# An antibody interface on a DUF3870 protein

The surface this antibody covers is mostly helical, with acidic side chains at one end and a hydrophobic patch flanked by lysines toward the other. It belongs to a DUF3870 domain-containing protein from an unclassified Phascolarctobacterium, possibly represented here by a single domain.

Target sequence: MLDATQRSSVIFSAYAKLPSGITAYEVHKVIGVVVEIDMHTGRILQAECTLATKLASDFIAKMLVGYNMNDGLDELNAMIEKHYQASAKKAVLTAVRMLNDKFISHKNGEGIDYYD

Starting antibody Fv: VH: EVQLQQSGPELVQPGASVKISCKTSGYDFTSFKVHWVKQSHGKSLEWIGGINPKNGRTSYKQSFKDKATLTVDKSSSTAYMELNSLTSEDSAVYYCATFSGSYWGQGTLVTVSA VL: DILLTQSPAILSVSPGERVSFSCRASQSVSASLHWFQQRINGSPRLLIEYADILASGIPSRFSGSGSGTDFTLTINSVESEDIADYYCQQNFGDPYTFGSGTKLEIK

Predicted structure:
């Protein structure tokens, strides 16, 4: 009975290169985006980012939380493009694309066969 | 300029069906889900469901799964909602909307007269 | 389903007063809580998205706050054009839900 409601959440992470010469690059070189996804629903349950400030990281994370990855990336990318007018925007979009690739691969039963 | 233009008001008899259209313009139709919302007179808003125009994937509130059918026509950038087996409890204003960008249609009044 | 409880049902204030609208979720919706205004005979209009982000074209007298289960919409100095119903909405979980609404009346 409890096992029939077994949680199927999985953590995915992705890291994308920042443009050189911006503040976040001088601190981290890359940004990381980490999400926990409920695989039954495709919904992001939690999200964290490694942008240079807590404000920026929390801002991106709150748009990720609740998003359903089964809907594809177009709407998520549009929200990020609308609300995050900063030099790290391209890196965030790249990381999100990489997360989506991992989510799709894992959902198809290919979790250990990510293209290295 | 983004527009969601809905079909006009409907006066129908109990047991009939109605199909409401939502013609969109001014944005990439396939990039945003189209949501449908019911508002009975003097009551709050109730989410009916949504459709992804790119692949036709739908989600419905459980109480509407047997009442509403959502479809899209990509070539005309138009979303549709069909309501079947109408009763007086289906009398309401129905909205189509995108939540990203927050564009709403003008509403379609459906009146089911006994 | 995630229930959104709005209180009070009616707020009646004078022009220029500060007002606050309450929305409480039956379970955490993180920051996925949005506020809409609906004037009489009008379509809903987005005011606040993700709890505290002011929507495009919305006057700065509107603000939002909260996270998890308790959320507040505030109008710093109410104007006559603010006469409307106000709804909170969550899209954290399926199905999406709206609150019961709070009617703002201006004396």
């Amino acid at each position: 009975m409890l096992d029939a409601t077994q949680r199927s959440s999985v953590i995915f992470s992705a890291y994308a290169k920042l443009p050189s010469g911006i503040t976040a690059y001088e601190v981290h070189k890359v940004i990381g985006v980490v999400v926990e996804i409920d695989m039954h629903t495709g919904r992001i349950l939690q999200a964290e980012c490694t942008l240079a400030t807590k404000l920026a990281s929390d801002f991106i994370a709150k748009m990720l939380v609740g998003y359903n990855m089964n809907d594809g990336l177009d709407e998520l990318n549009a929200m990020i493009e609308k609300h995050y007018q900063a030099s790290a925007k391209k890196a965030v979009l790249t990381a999100v694309r990489m997360l989506n690739d991992k989510f799709i691969s894992h959902k198809n039963g290919e979790g250990i066969d990510y293209y290295d | 300029e983004v527009q969601l233009q809905q079909s006009g008001p409907e006066l129908v008899q109990p047991g009939a069906s109605v199909k409401i259209s939502c013609k969109t313009s001014g944005y990439d139709f396939t990039s945003f889900k189209v949501h449908w919302v019911k508002q009975s007179h003097g009551k709050s808003l109730e989410w009916i469901g949504g459709i992804n125009p790119k692949n036709g994937r739908t989600s419905y509130k459980q109480s509407f799964k047997d009442k509403a059918t959502l479809t899209v026509d990509k070539s005309s950038s138009t979303a549709y909602m069909e309501l079947n087996s109408l009763t007086s409890e289906d009398s309401a204003v129905y909205y189509c909307a995108t939540f990203s960008g927050s564009y709403w249609g003008q509403g379609t009044l459906v009146t089911v007269s006994a | 389903d995630i229930l959104l409880t709005q209180s009070p049902a009616i707020l009646s204030v004078s022009p220029g007063e500060r007002v606050s609208f309450s929305c409480r979720a039956s379970q955490s919706v993180s920051a996925s809580l949005h506020w809409f205004q609906q004037r009489i005979n009008g379509s809903p209009r987005l005011l606040i998205e993700y709890a505290d982000i002011l929507a495009s074209g919305i006057p700065s007298r509107f603000s939002g706050s909260g996270s998890g289960t308790d959320f507040t919409l505030t109008i710093n100095s109410v104007e006559s054009e603010d006469i409307a119903d106000y709804y909170c909405q969550q899209n954290f979980g399926d199905p999406y839900t709206f609150g019961s609404g709070t009617k703002l009346e201006i004396k």

The structures, like every effect on binding, come from a model's predictions and are not measurements. Numbering is sequential along each chain. Antibody residues are marked heavy or light, and unmarked residues are the target's.

Initially the heavy chain meets the acidic Asp71, Asp74 and Glu75. The light chain lies over Phe59, Met63, Val65 and Met79 and pairs carboxylates with Lys62 and Lys82. Each round is compared with the reference, the best design up to that point.

## The charged contacts and the light-chain loops

The first round puts threonine in place of heavy Arg57 and leucine in place of light Ile53, and predicted binding is about unchanged. Threonine gives up arginine's salt bridge with Asp71 and its packing on Asn70, and heavy Asn52 loses a backbone-directed hydrogen bond. Leucine keeps Phe59 and Lys62 and adds His83. The losses may be minor or offset by that gain. The starting design remains the reference.

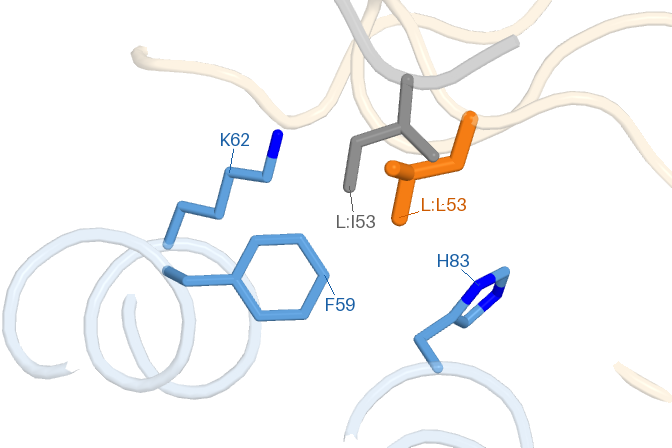
Leucine in place of light Ile53 near Phe59, Lys62 and His83, with the old side chain gray, the new one orange and target residues blue. The close-ups each come from a single predicted structure, whose polar contacts are dashed; the discussion ignores those that don't recur across predictions.

With valine in place of heavy Phe32, arginine in place of heavy Lys33 and tyrosine in place of light Asp52, the design is far less likely to bind, by the model. No reliable complex emerges. The original residues respectively pack on Glu75 and Ala78, pair with Asp71 and pair with Lys62. Lost bulk, a reshaped cation or a missing negative charge could each be responsible.

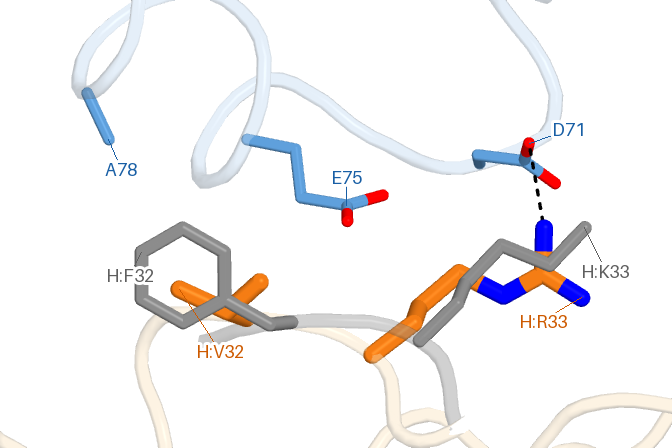
Valine in place of heavy Phe32 and arginine in place of heavy Lys33, with Asp71, Glu75 and Ala78.

Glycine in place of light Asp52, together with serine in place of light Phe92, gives a much poorer predicted binder. Its placement is again uncertain. Glycine cannot form the salt bridge with Lys62, and serine offers little to replace the ring lying on Val65.

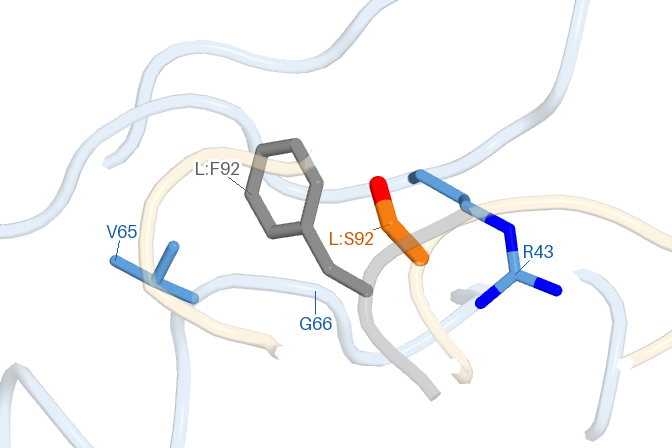
Serine in place of light Phe92, beside Arg43, Val65 and Gly66.

The next round has leucine in place of light Tyr50, glutamine in place of light Asn91 and lysine in place of light Phe92. The modelled interface deteriorates sharply, leaving no dependable pose. Light Asn91 only grazes Gly66, whereas the tyrosine covers Lys62, Met63 and Met79 and the phenylalanine covers Val65. Removing both rings and bringing a charge to a nonpolar site plausibly undermines the packing.

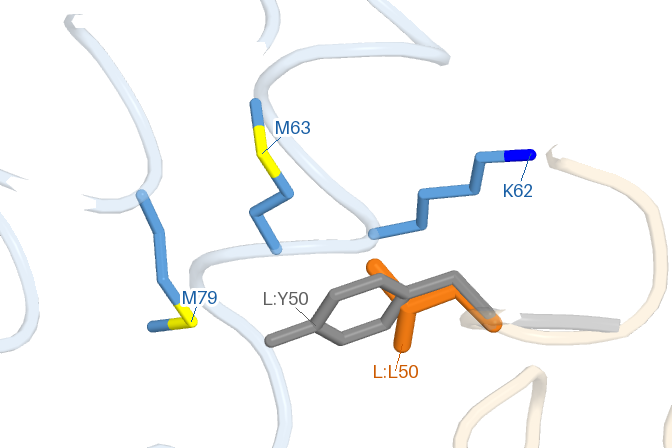
Leucine in place of light Tyr50, laid onto the earlier design's pose, with Lys62, Met63 and Met79.

A design with lysine in place of heavy Ser31, tyrosine in place of light Gly93 and glutamine in place of light Asp94 is predicted to bind far more weakly. Lysine and tyrosine turn glancing contacts into packing on Asp74 and Arg43, respectively, while glutamine loses touch with Arg43. Light Ser32 loses its hydrogen bond to the Val65 backbone, and heavy Ser100 its packing on Glu75. Added bulk at the edges may disturb the fit between them.

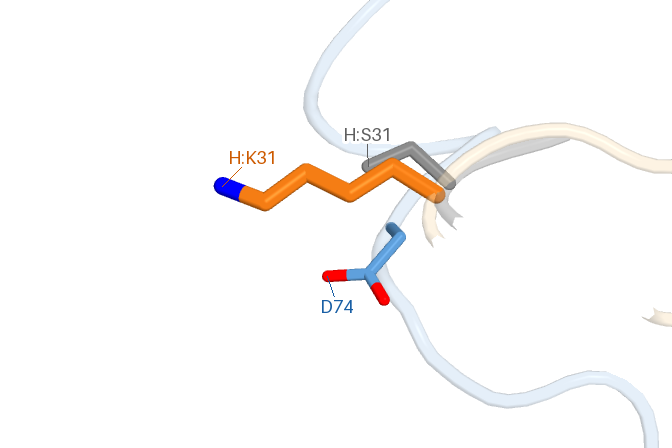
Lysine in place of heavy Ser31, next to Asp74.

Another round combines aspartate in place of heavy Lys33, leucine in place of heavy Ser100 and tryptophan in place of light Tyr50, and is predicted to bind much worse. The model cannot settle on a pose. Aspartate would turn the attraction to Asp71 into repulsion, leucine cannot supply serine's hydrogen bond to Glu75, and tryptophan may crowd the methionines. None of these six rounds is carried forward.

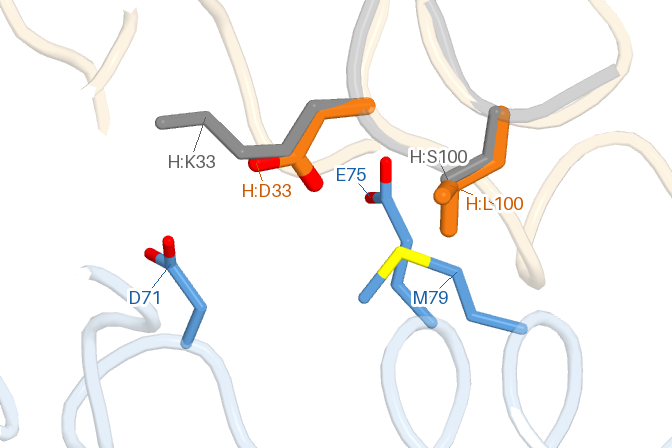
Aspartate in place of heavy Lys33 and leucine in place of heavy Ser100, laid onto the earlier design's pose, with Asp71, Glu75 and Met79.

## Around the target's Lys62 and Val65

Isoleucine in place of heavy Val34, tyrosine in place of light Ser30 and phenylalanine in place of light Tyr50 yield a better predicted binder. The new tyrosine rests on Val65, which serine hardly reaches. Phenylalanine retains the packing on Lys62, Met63 and Met79, though a backbone hydrogen bond to Lys62 is absent here. Heavy position 34 makes no lasting contact either way. Fuller nonpolar coverage is a plausible explanation, and all three swaps enter the reference.

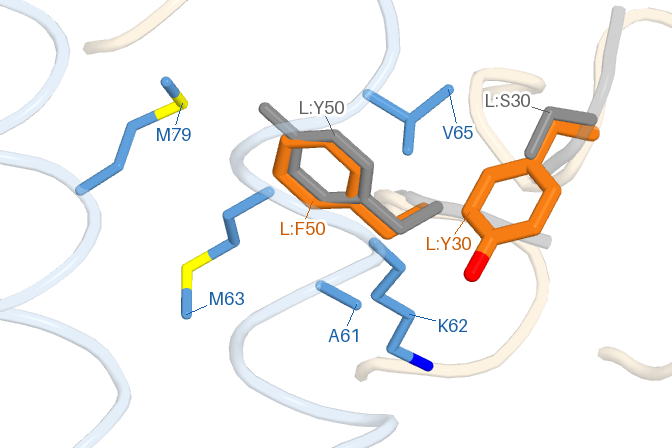
Phenylalanine in place of light Tyr50 and tyrosine in place of light Ser30, with Lys62, Met63, Val65 and Met79.

Given arginine in place of heavy Phe32, aspartate in place of light Ile53 and glutamate in place of light Gly93, the antibody becomes far less likely to bind, by the model. No trustworthy pose is found, and the swaps are dropped. Although each charge has an opposite one nearby, two replace hydrophobic residues that pack on Ala78 and Phe59, where shedding water would probably be costly.

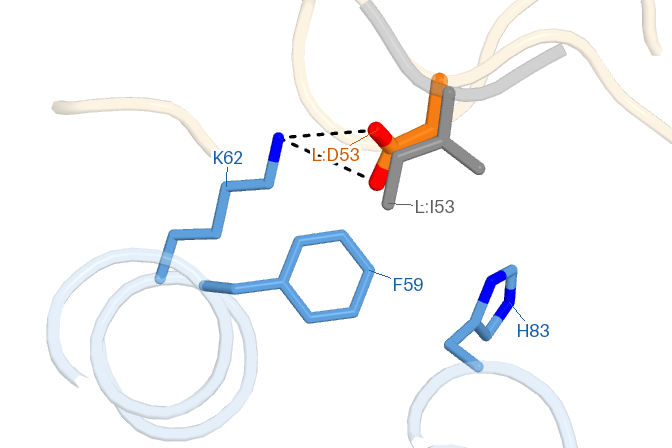
Aspartate in place of light Ile53, with Phe59, Lys62 and His83.

With glutamate in place of light Ala55 and leucine in place of light Phe92, the modelled interface improves. Glutamate forms a salt bridge with Lys82 from a position that had no steady contact. Leucine gives up Gly66 but keeps the packing on Val65 and a backbone hydrogen bond to Arg43, so a ring appears unnecessary here. Light Ile53 also reaches His83. The new charge pair may explain the gain, though it is not tested alone. This design becomes the reference.

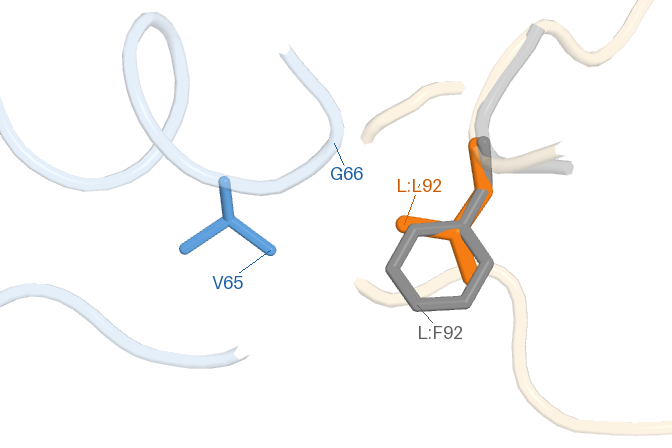
Leucine in place of light Phe92, beside Val65 and Gly66.

## The third heavy loop and the rim

Leucine in place of both heavy Phe99 and heavy Ser100 leaves predicted binding much as it is. Heavy position 99 stays clear of the target, while heavy Leu100 extends serine's contact with Glu75 to Met79. Heavy Ser31 and heavy Ser102 gain hydrogen bonds to Asp74 and Lys82. The extra contacts bring no clear advantage, and the reference stands.

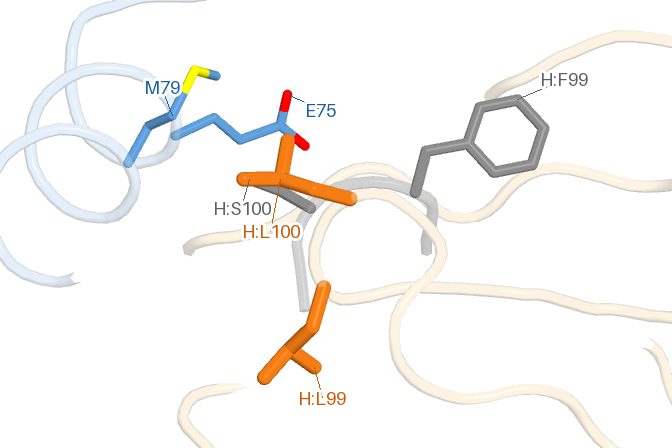
Leucine in place of heavy Ser100 and heavy Phe99, with Glu75 and Met79.

The following design carries threonine in place of heavy Arg57, proline in place of light Tyr30 and valine in place of light Ser32, and is predicted to bind more weakly. Proline and valine both pack on Val65, but tyrosine's contact with Lys62 disappears, as does that of light Ile53 with His83. Threonine again forfeits the Asp71 salt bridge. Since that swap is tolerated in the first round, the light-chain changes are the likelier cause.

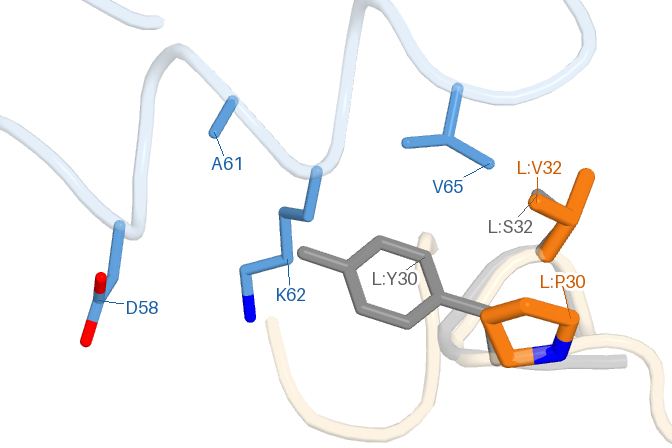
Proline in place of light Tyr30 and valine in place of light Ser32, near Lys62 and Val65.

Glycine in place of heavy Lys54, histidine in place of heavy Asn55 and leucine in place of light Asp94 make a poorer predicted binder. Histidine loses a faint contact with Asn70. More tellingly, glycine removes the salt bridge with Asp74, leucine removes the one light Asp94 now makes with Arg43, and heavy Arg57 no longer pairs with Asp71. These peripheral charges probably matter collectively.

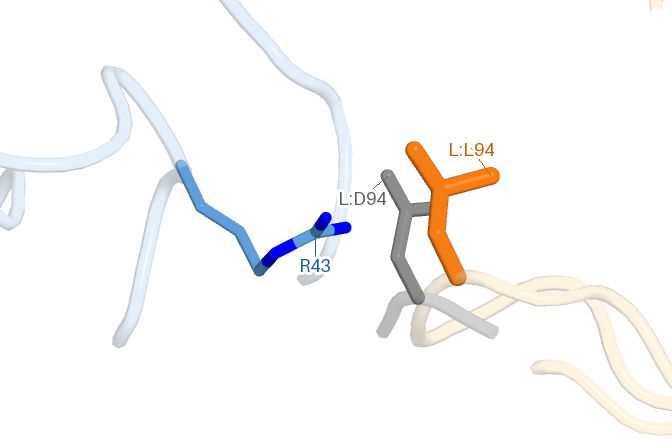
Leucine in place of light Asp94, next to Arg43.

The modelled interface deteriorates with glutamate in place of light Tyr30, lysine in place of light Ala31 and glutamine in place of light Gly93. Glutamate scarcely reaches Val65 and abandons Lys62, while lysine sets a positive charge beside Lys62, where alanine packs without repulsion. Glutamine, like glycine, merely brushes Arg43. Lost packing and opposed like charges offer a reasonable explanation, and the reference is still unchanged.

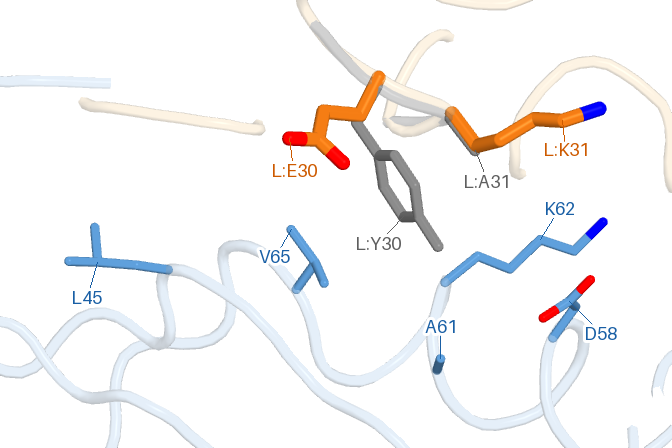
Glutamate in place of light Tyr30 and lysine in place of light Ala31, near Lys62 and Val65.

Leucine in place of heavy Phe99 and heavy Ser100 returns, now with isoleucine in place of heavy Thr58, and the design is predicted to bind more tightly. As before, heavy Leu100 reaches Met79, heavy Ser31 bonds to Asp74 and heavy Lys33 packs on Glu75. Only the isoleucine separates this design from the earlier leucine pair, yet it makes no steady target contact, so the contacts do not explain the difference. All three swaps join the reference.

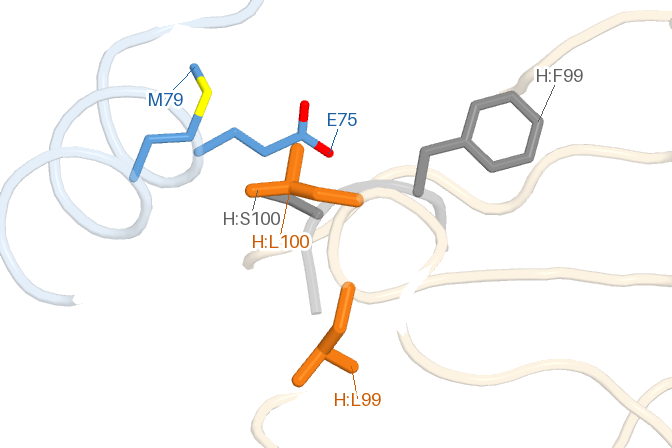
Leucine in place of heavy Ser100 and heavy Phe99, shown with Glu75 and Met79.

## The target's methionine patch and its neighbours

Histidine in place of heavy Lys54, tyrosine in place of light Phe50 and tryptophan in place of light Asp94 produce a far poorer predicted binder. Tyrosine makes the same contacts as phenylalanine. The other swaps remove the salt bridges with Asp74 and Arg43, and light Leu92 loses its backbone bond to Arg43. Suspicion therefore falls mainly on the lost charges.

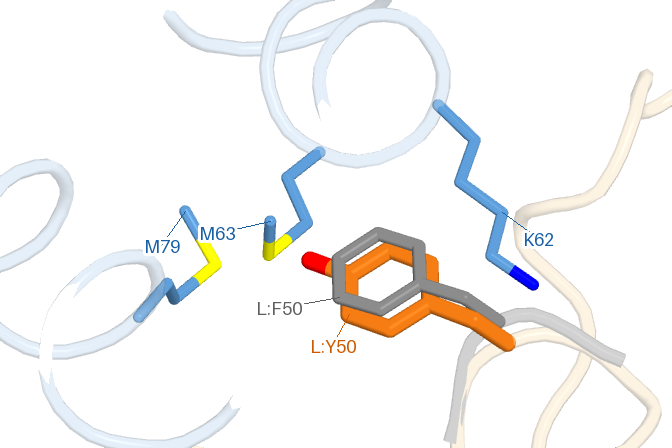
Tyrosine in place of light Phe50, with Lys62, Met63 and Met79.

With tyrosine in place of heavy Phe32, glycine in place of heavy Arg57 and phenylalanine in place of light Ile53, the antibody is predicted to bind worse. Tyrosine preserves the packing on Glu75 and Ala78, and phenylalanine adds Met63 to isoleucine's contacts. Glycine loses Asn70 and Asp71, but so does the once-tolerated threonine. Greater loop flexibility or crowding by the new ring might account for the decline.

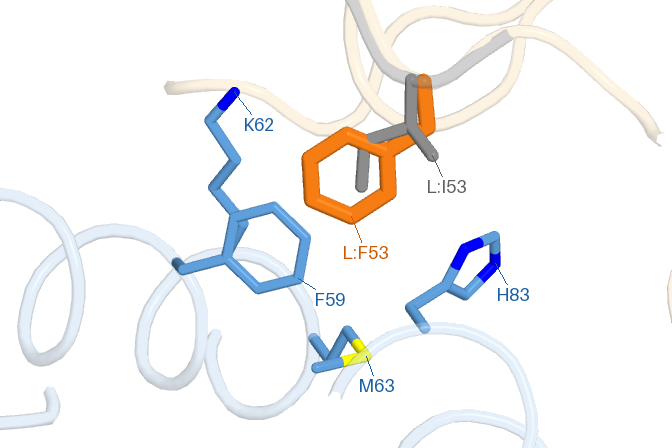
Phenylalanine in place of light Ile53, with Phe59, Lys62, Met63 and His83.

A round with methionine in place of heavy Phe32 and leucine in place of both light Tyr30 and light Phe50 is much less likely to bind, by the model. Methionine leaves Ala78 and hardly meets Glu75, light Leu30 loses Lys62, and light Leu50 loses Met79. Light Leu92 also parts from Arg43 and Val65. Hydrophobicity alone seems insufficient to replace the reach of these rings.

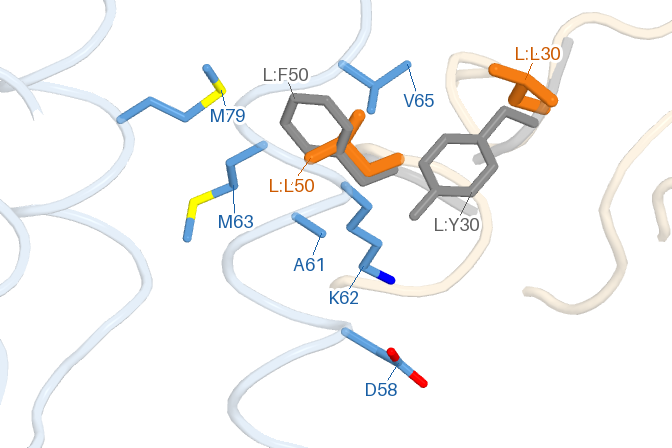
Leucine in place of light Phe50 and light Tyr30, with Lys62, Met63, Val65 and Met79.

Asparagine in place of heavy Lys33, isoleucine in place of light Phe50 and tryptophan in place of light Tyr96 give a design predicted to bind more weakly. Asparagine reduces the Asp71 salt bridge to a hydrogen bond. Isoleucine keeps the ring's packing partners but loses the backbone bond to Lys62, and tryptophan, like tyrosine, only skims Arg43. The lost charge or the smaller side chain could be responsible. The reference is retained.

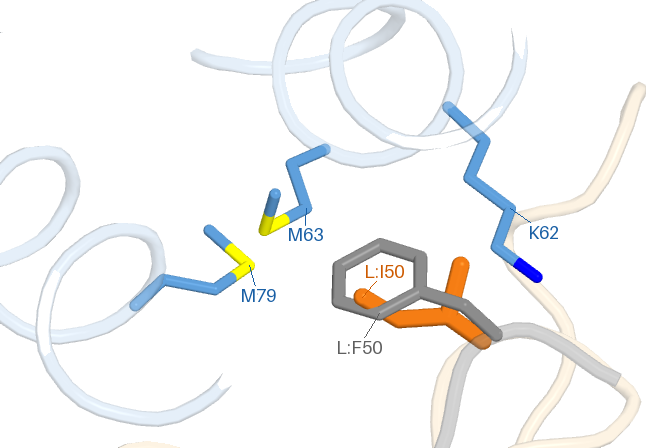
Isoleucine in place of light Phe50, with Lys62, Met63 and Met79.

## What the target asks of a binder

The best design comes from the fourteenth round and carries heavy Ile34, Ile58, Leu99 and Leu100 with light Tyr30, Phe50, Glu55 and Leu92. Its interface is confidently modelled, and it is a far better predicted binder than the starting antibody.

Final sequence: VH: EVQLQQSGPELVQPGASVKISCKTSGYDFTSFKIHWVKQSHGKSLEWIGGINPKNGRISYKQSFKDKATLTVDKSSSTAYMELNSLTSEDSAVYYCATLLGSYWGQGTLVTVSA VL: DILLTQSPAILSVSPGERVSFSCRASQSVYASLHWFQQRINGSPRLLIEFADILESGIPSRFSGSGSGTDFTLTINSVESEDIADYYCQQNLGDPYTFGSGTKLEIK

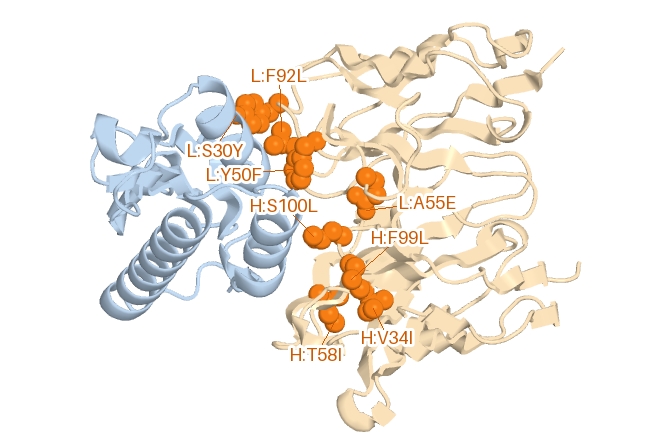
The whole final complex, with the target pale blue, the binder pale orange and side chains that differ from the start as orange spheres.

Because swaps come in groups, preferences at single positions remain inferences. The predictions favor aromatic side chains at light position 50 over Lys62, Met63 and Met79, at light 30 over Lys62 and Val65, and at heavy 32 over Glu75 and Ala78. Aliphatic residues suit light 53 against Phe59, light 92 against Val65 and heavy 100 against Met79.

Around this packing they favor complementary charges. Heavy Lys33 and heavy Lys54 answer Asp71 and Asp74, with heavy Arg57 apparently more dispensable. Light Asp52 meets Lys62, light Glu49 and light Glu55 meet Lys82, and light Asp94 meets Arg43. The modelled results argue against stripping these pairs, putting like charges beside Lys62 or Asp71, enlarging light Gly93, and trading the packing rings at heavy 32, light 30 and light 50 for aliphatic or charged side chains.